Biochemist: The target is a DUF1833 domain-containing protein from Microbacterium: MSDTSFIYQVNGSGFANLIRTPSSYEANIRRLVFLLREPDRSTLSLMPLTDGRTIHDVTFDTLPTTFLQAAGTATAMTVELRRVDEDGEERLYTLGHAGSRAETPDVRIEFFGGTRSTLVYPPEVFDVEEAGDIFVHYFHTLTVPEQYTLREFALA

The starting nanobody, numbered sequentially like the target, is: QVQLVETGGGLVQAGGSLRLSCAASGSTRFIYAMGWFRQAPGKEREFVATIIRGDSNIYYADSVKGRFTISRDNGKNMVYLQMHSLKPEDTAIYYCAAESPVFIRSLNDFSYWGQGTQVTVSS

This is the structural model for those sequences.
């Protein structure tokens, strides 16, 4: 089996190791996504650590370049994928459902108590149950399901 | 959580050089980005330079390109701003900033800030 473990971060706090609940890792992941129902827990990041690494091996230089993250509320959140593409570049993508889109995104998702926000298209809004499914898929595969669109977030 | 302390500011003649340092302490294992900003009297704080996780993700404001270099000390939580060819318009309080890896959406969105160090460039 791979030497992959996972760390997570809720609402920008310190990272913790992902551990198994008595039921499963999947149950713990879904619990973490569900925390976004709370106003002071508006983000979740989930990051793989490869090559036998644990949270104790992570430094400024070695923080994972790939991860899945969510921001918002249990009824309206974004899901974003950061990965290294085939050309070697690190990119951040906003996940979405297929569908028509206006010229510009107009749905505002707030997080960190409203001090930050992002604009997305209506198909790029997820509820907790679907986001949980995507995070569980990511835990098992390090990918997102292929039916979702990926829109690159440009750092401009 | 994360504490940032800037050092290296001071008075310098136009055309001179300074090197600013920023030490991060506290919960620093997961800092994803560090940067420098500056604020002149009566003006809004402006972006100077950012380094995002490794040397190849470095960004500069147009006003400092070619004169300033941001760098970090590998394995330490230190970031530096090497300033050359300083001009009177570079006079400002320089702030170190840091961010965790959750949502870097803009080069100006940083959660942690130092108290600043004064740089004064005399003509």
């Amino acid at each position: 089996m791979s030497d992959t473990s996972f760390i997570y971060q809720v609402n920008g706090s310190g990272f913790a190791n992902l551990i198994r609940t008595p039921s499963s890792y999947e149950a713990n992941i879904r619990r973490l996504v569900f925390l976004l129902r709370e106003p002071d827990r508006s983000t979740l990041s989930l990051m793989p650590l490869t090559d036998g690494r644990t949270i104790h091996d992570v430094t400024f230089d070695t923080l994972p370049t790939t991860f899945l993250q969510a921001a918002g509320t249990a009824t309206a959140m974004t899901v974003e994928l950061r990965r290294v593409d085939e050309d070697g570049e690190e990119r951040l993508y906003t996940l979405g459902h297929a569908g028509s889109r206006a010229e510009t995104p107009d749905v505002r998702i707030e997080f960190f108590g409203g001090t930050r926000s992002t604009l997305v298209y209506p198909p790029e809004v997820f509820d907790v149950e679907e986001a949980g499914d995507i995070f569980v898929h990511y835990f098992h595969t390090l990918t997102v399901p292929e039916q979702y669109t990926l829109r690159e977030f440009a750092l401009a | 959580q994360v504490q940032l302390v800037e050092t290296g500011g001071g008075l310098v003649q136009a055309g001179g050089s300074l090197r600013l340092s920023c030490a991060a302490s506290g919960s620093t294992r997961f800092i994803y980005a560090m940067g420098w900003f500056r604020q002149a009297p009566g003006k809004e704080r402006e972006f100077v330079a950012t380094i995002i996780r490794g040397d190849s993700n470095i960004y500069y404001a147009d006003s400092v390109k070619g004169r300033f270099t941001i760098s970090r000390d590998n394995g330490k939580n230190m970031v530096y701003l090497q300033m050359h060819s300083l001009k009177p318009e570079d006079t400002a309080i320089y702030y170190c900033a840091a961010e965790s890896p959750v949502f870097i959406r803009s080069l100006n969105d940083f959660s942690y800030w130092g108290q600043g160090t004064q740089v004064t460039v005399s003509s």

Structural biologist: All structures and outcomes here are predictions about the interface, untested by experiment.

Biochemist: What do the first trial's edits, S100R and D109M, do in the binder's CDR3?

Structural biologist: Ser100 grazes the target's Gln9 and Gly12, while Asp109 rests against its Arg116. The modelled interface deteriorates, so the starting design remains the parent sequence. No reliable pose emerges, and the two edits cannot be judged separately.

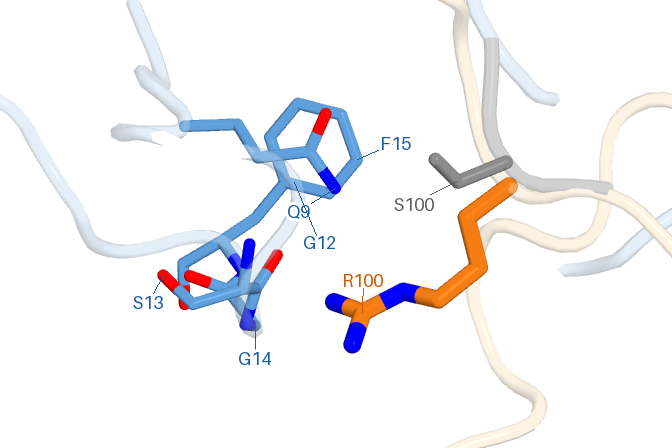
S100R overlaid on the earlier pose near target Gln9 and Gly12, with the old side chain gray, the new one orange and target residues blue. In every panel, a dashed line is a polar contact in that particular model; only those that persist from model to model count as bonds in the text.

Biochemist: What about I52L with V102N?

Structural biologist: Ile52, in CDR2, brushes target Leu155, and Val102 sits against target Gln9 and Phe112. Computed binding goes up, and both edits are kept. Leu52 stays peripheral, whereas Asn102 hydrogen-bonds to target Ser45 and Gln69 and lies against Met47 and Phe67. Those contacts may explain the gain, though neither edit is isolated.

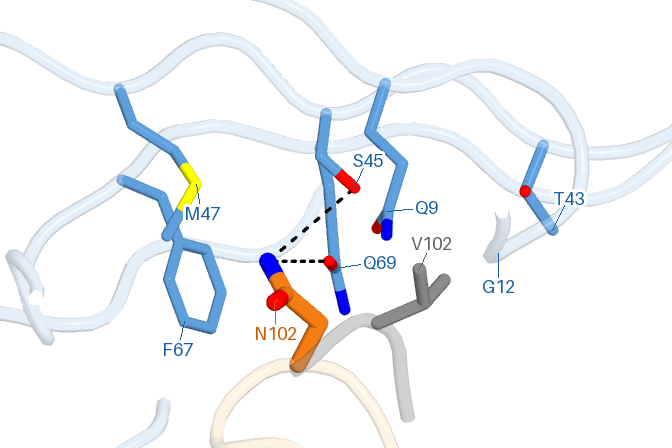
V102N among target Ser45, Met47, Phe67 and Gln69.

Biochemist: And F103Y, further along CDR3?

Structural biologist: Phe103 nestles against the target's Gly12, Thr43, Phe111 and Phe112, its backbone hydrogen-bonding to Arg116. Computed binding goes down sharply, and the edit is dropped. The variant cannot be placed with confidence; perhaps the loop, as it sits here, cannot accommodate an extra hydroxyl.

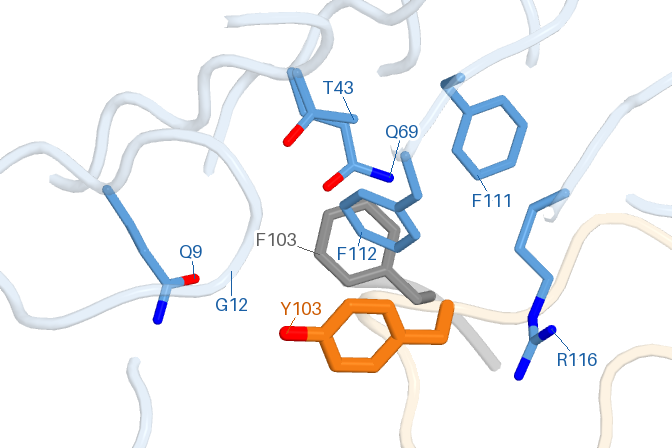
F103Y near target Thr43, Phe111 and Phe112.

Biochemist: How do S106H and L107A fare?

Structural biologist: Both CDR3 residues meet target Leu155, Ser106 only lightly. The modelled interface deteriorates badly, so neither edit stays. With no dependable pose, I can only suggest lost leucine packing or crowding by histidine.

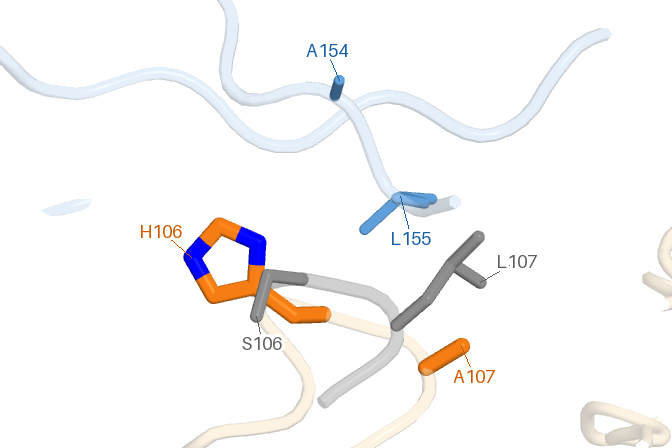
S106H and L107A beside target Ala154 and Leu155.

Biochemist: What does S100K do alone?

Structural biologist: Ser100 has no persistent target contact in the parent sequence. Even so, computed binding goes far down, and serine stays. No clear pose is available to explain it, but arginine also features in a loss here, so long, positive side chains may disturb the loop.

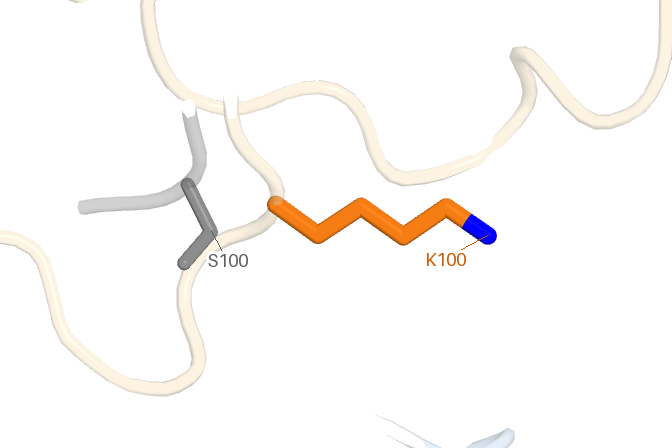
S100K, with no target residue close enough to draw.

Biochemist: Suppose F30L is paired with F103L?

Structural biologist: Phe30, in CDR1, covers the target's hydrophobic Phe15, Ile55 and Leu63, while Phe103 adjoins its Phe111 and Phe112. The modelled interface deteriorates greatly, and both rings are retained. The pose is uncertain; leucine may be too small or the wrong shape at either site.

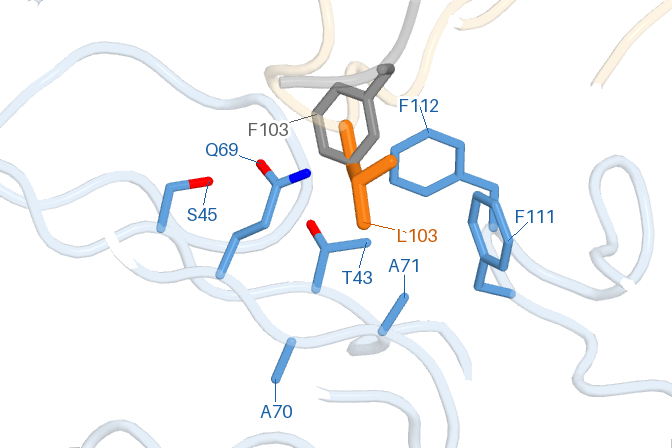
F103L near target Thr43, Gln69, Phe111 and Phe112.

Biochemist: What happens with R105I?

Structural biologist: Arg105, in CDR3, forms a salt bridge with target Glu80 and leans on Phe153. Computed binding goes down steeply, leaving the parent sequence unchanged. There is no trustworthy pose, but isoleucine offers Glu80 no polar partner, which is a plausible cost.

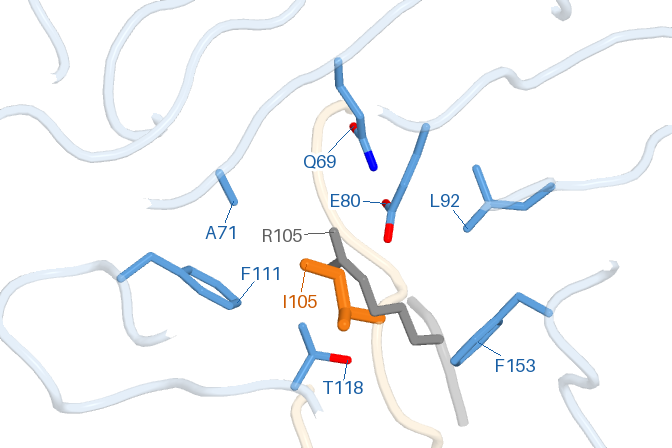
R105I near target Glu80, Thr118 and Phe153.

Biochemist: And F30I together with S111W?

Structural biologist: Phe30 lies on that hydrophobic patch, and Ser111, in CDR3, hydrogen-bonds to target Arg116. The modelled interface deteriorates severely, so the pair is discarded. Without a settled pose, the lost ring, the lost bond and tryptophan's bulk all remain possible causes.

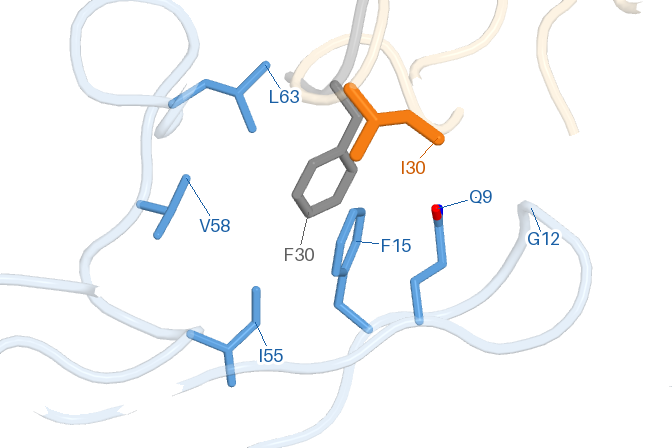
F30I overlaid on the earlier pose, near target Phe15, Ile55 and Leu63.

Biochemist: What comes of F30N with I31Y?

Structural biologist: Phe30 occupies the same patch, and Ile31 skims target Phe60 and Leu63. Computed binding goes down, and neither edit is kept. In a shifted pose, Asn30 has no lasting contact, while Tyr31 reaches target Phe15, Val58 and Leu63. The binder's Arg29 also loses its hydrogen bonds to the target backbone. Tyrosine seems only a partial substitute for the missing ring.

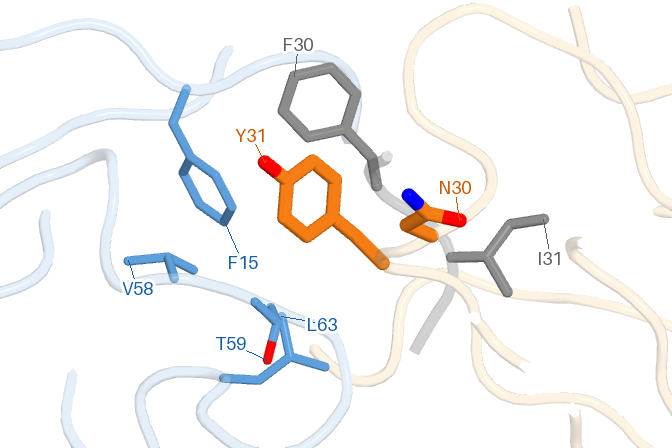
F30N and I31Y near target Phe15, Val58 and Leu63, with the old binder overlaid on the new pose.

Biochemist: How about P101D with F103Y?

Structural biologist: Pro101, in CDR3, rests on target Leu63 and Thr65, and Phe103 on target Gly12, Thr43, Phe111 and Phe112. The modelled interface improves, making this the parent sequence. The pose shifts: Asp101 hydrogen-bonds to the target's Thr43 and Gly12 backbone, while Tyr103 lies along its Gln69, Ala70, Ala71 and Glu80 and hydrogen-bonds to Thr78. Since F103Y alone does so poorly, Asp101 probably reseats the loop so that the hydroxyl finds a partner.

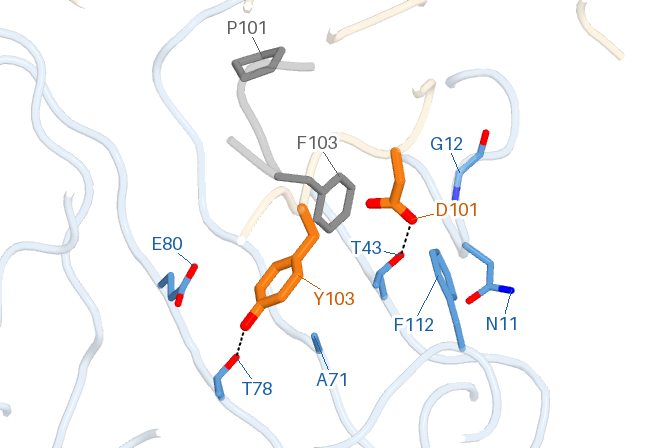
P101D and F103Y among target Gly12, Thr43, Thr78 and Glu80.

Biochemist: What follows from R29L and D101Q?

Structural biologist: Arg29, in CDR1, hydrogen-bonds to the backbone of target Ile55 and Val58, and Asp101 to target Gly12 and Thr43. Computed binding goes down, so both edits are dropped. Leu29 makes only glancing contact, and Gln101 keeps the Thr43 bond but loses the one to Gly12. Lost backbone bonds at either site could be responsible.

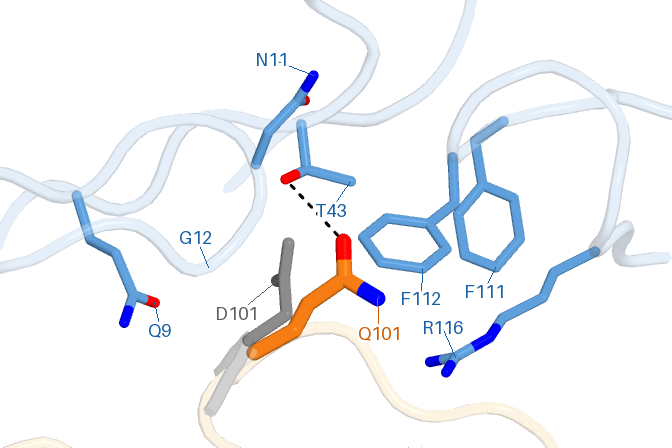
D101Q beside target Gly12, Thr43 and Phe112.

Biochemist: And restoring starting residues with D101P and N102V?

Structural biologist: Asp101 makes those same bonds, while Asn102 hydrogen-bonds to target Gln69 and touches Ser45, Met47 and Phe67. The modelled interface deteriorates, and the parent sequence stands. Val102 still meets Met47 and Phe67, but Pro101 lies against target Gly12 and Phe112 without hydrogen bonds. The missing polar contacts may account for the loss.

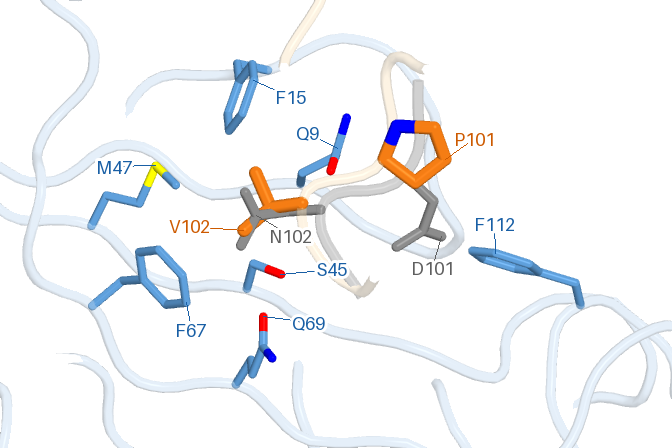
D101P and N102V near target Met47, Phe67, Gln69 and Phe112.

Biochemist: What do L52I and R105H give?

Structural biologist: Leu52 just reaches target Leu155. Arg105 pairs with target Glu80 and contacts Thr118 and Phe153, but sits near the target's positive Arg151. Computed binding goes up, and both edits carry forward. Ile52 remains marginal, while His105 hydrogen-bonds to Glu80 and Thr118 and still meets Phe153. Histidine may keep the polar pairing with less repulsion, although the edits are not separated.

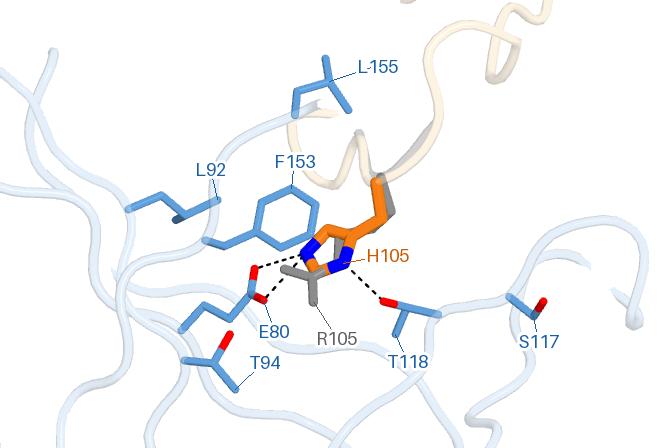
R105H beside target Glu80, Thr118 and Phe153.

Biochemist: Where does Y32W with Y103E lead?

Structural biologist: Tyr32, in CDR1, lightly touches target Phe60, Leu63, Phe67 and Arg82; Tyr103 fills the site by target Thr78 and Glu80. The modelled interface deteriorates drastically, and neither edit is adopted. No convincing pose results. Replacing a ring with a negative charge near Glu80 looks costly, but tryptophan may contribute.

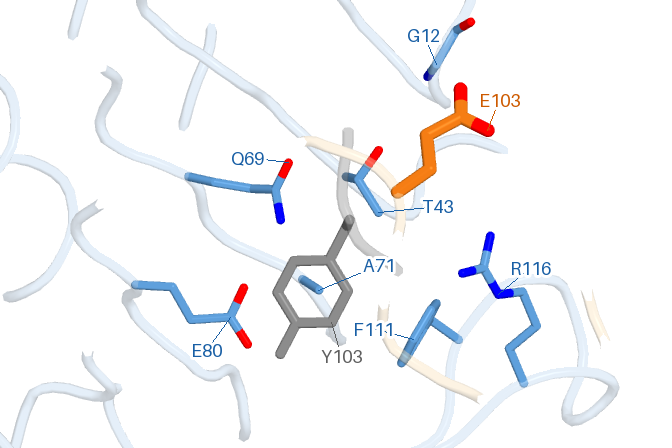
Y103E near target Thr43, Gln69, Glu80 and Phe111.

Biochemist: What about I31Y and Y59S?

Structural biologist: Ile31 contacts target Phe60, and Tyr59, in CDR2, contacts target Leu155. Computed binding goes down, so the parent sequence holds. Tyr31 only grazes Phe60, Ser59 has no stable contact, and binder Arg29 loses its backbone bonds. Both loops appear to sit less snugly.

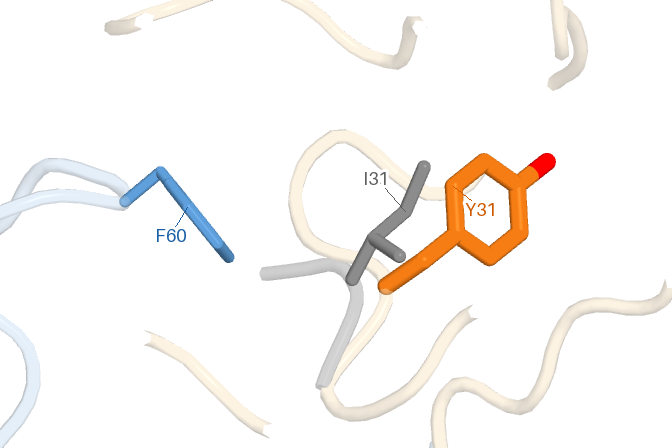
I31Y beside target Phe60.

Biochemist: How does D101S with S106P turn out?

Structural biologist: Asp101 bonds to target Gly12 and Thr43 and touches Asn11 and Phe112; Ser106 brushes target Leu155. Computed binding goes down a long way, and the edits are set aside. Ser101 retains only Phe112, and Pro106 makes no consistent contact. Serine may be too short for aspartate's bonds, or proline may distort the loop.

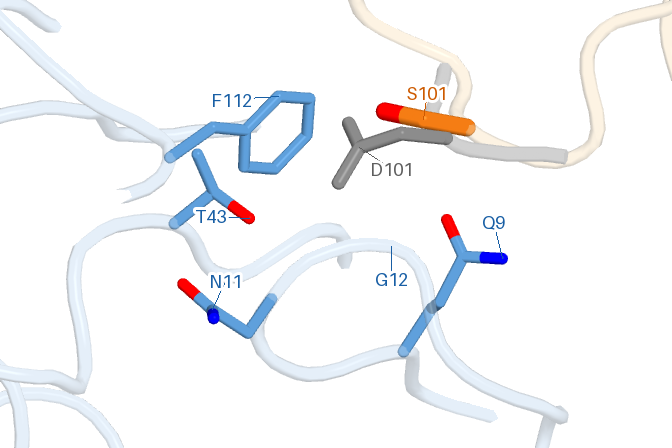
D101S near target Asn11, Gly12, Thr43 and Phe112.

Biochemist: And R29M with Y32T?

Structural biologist: Arg29 hydrogen-bonds to the target backbone at Ile55, Val58 and Phe60, while Tyr32 has only faint contacts. The modelled interface holds about level, and the parent sequence is retained. Met29 loses steady contact, and Thr32 skims target Phe60 and Leu63. The contacts do not explain this tolerance; Arg29's bonds may matter less than they appear to.

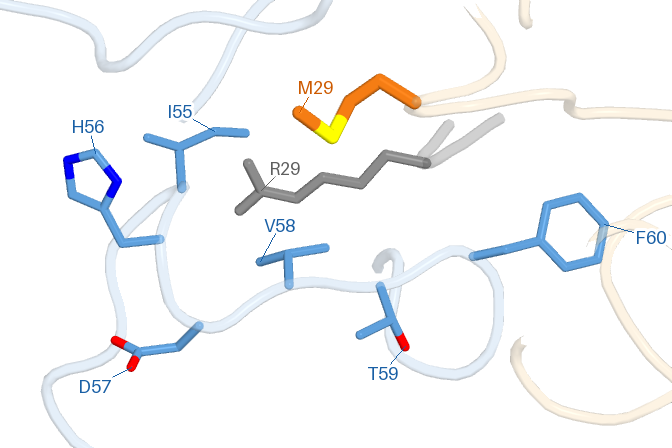
R29M near target Ile55, Val58 and Phe60.

Biochemist: What does N102V do by itself?

Structural biologist: Asn102 now hydrogen-bonds to target Gln9 and Ser45 and rests against Met47 and Phe67. The modelled interface improves, and the edit is kept. Val102 bonds through its backbone to target Gln9 and fits against Phe15, Met47 and Phe67, a nonpolar surface that probably suits valine in this pose. That points to D101P as the liability when the two are paired, though the surrounding sequence differs.

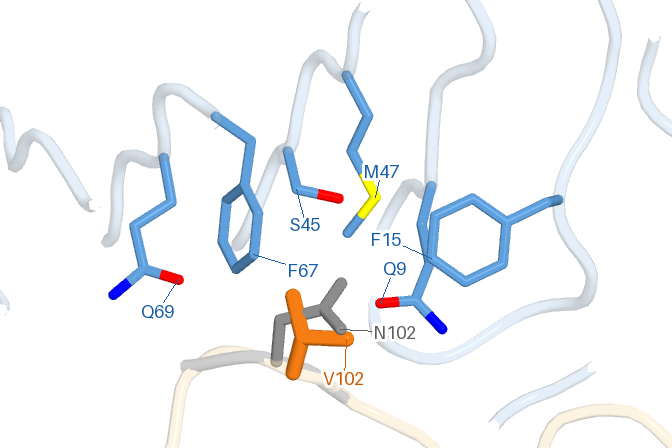
N102V among target Gln9, Phe15, Met47 and Phe67.

Biochemist: Which design is best overall?

Structural biologist: This one, with predicted binding far above the start. Positions 52 and 102 have reverted, leaving P101D, F103Y and R105H: QVQLVETGGGLVQAGGSLRLSCAASGSTRFIYAMGWFRQAPGKEREFVATIIRGDSNIYYADSVKGRFTISRDNGKNMVYLQMHSLKPEDTAIYYCAAESDVYIHSLNDFSYWGQGTQVTVSS

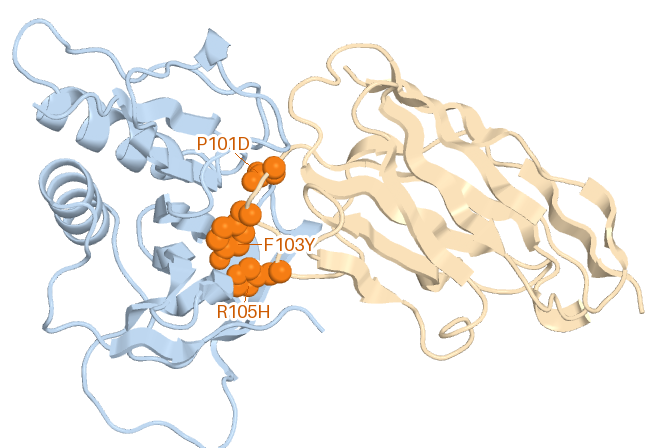
The final complex, with the target pale blue, the binder pale orange and side chains that differ from the start as orange spheres.

Biochemist: So what does this target want from a binder?

Structural biologist: The predictions favor a closely fitted CDR3. That means aspartate at 101, bonding to target Gly12 and Thr43; valine at 102, against target Phe15, Met47 and Phe67; and tyrosine at 103, reaching target Thr78 when Asp101 accompanies it. Position 105 suits a polar partner for target Glu80, such as histidine. Around these, the favored design keeps Phe30 on the hydrophobic patch, Tyr59, Ile104 and Leu107 on target Leu155, and Glu99, Asp109 and Ser111 around target Arg116.

The predictions argue against long, positive side chains at binder position 100 and isoleucine at 105. Less certainly, because those edits come in pairs, they also disfavor removing the rings at 30 and 103 or replacing Asp101.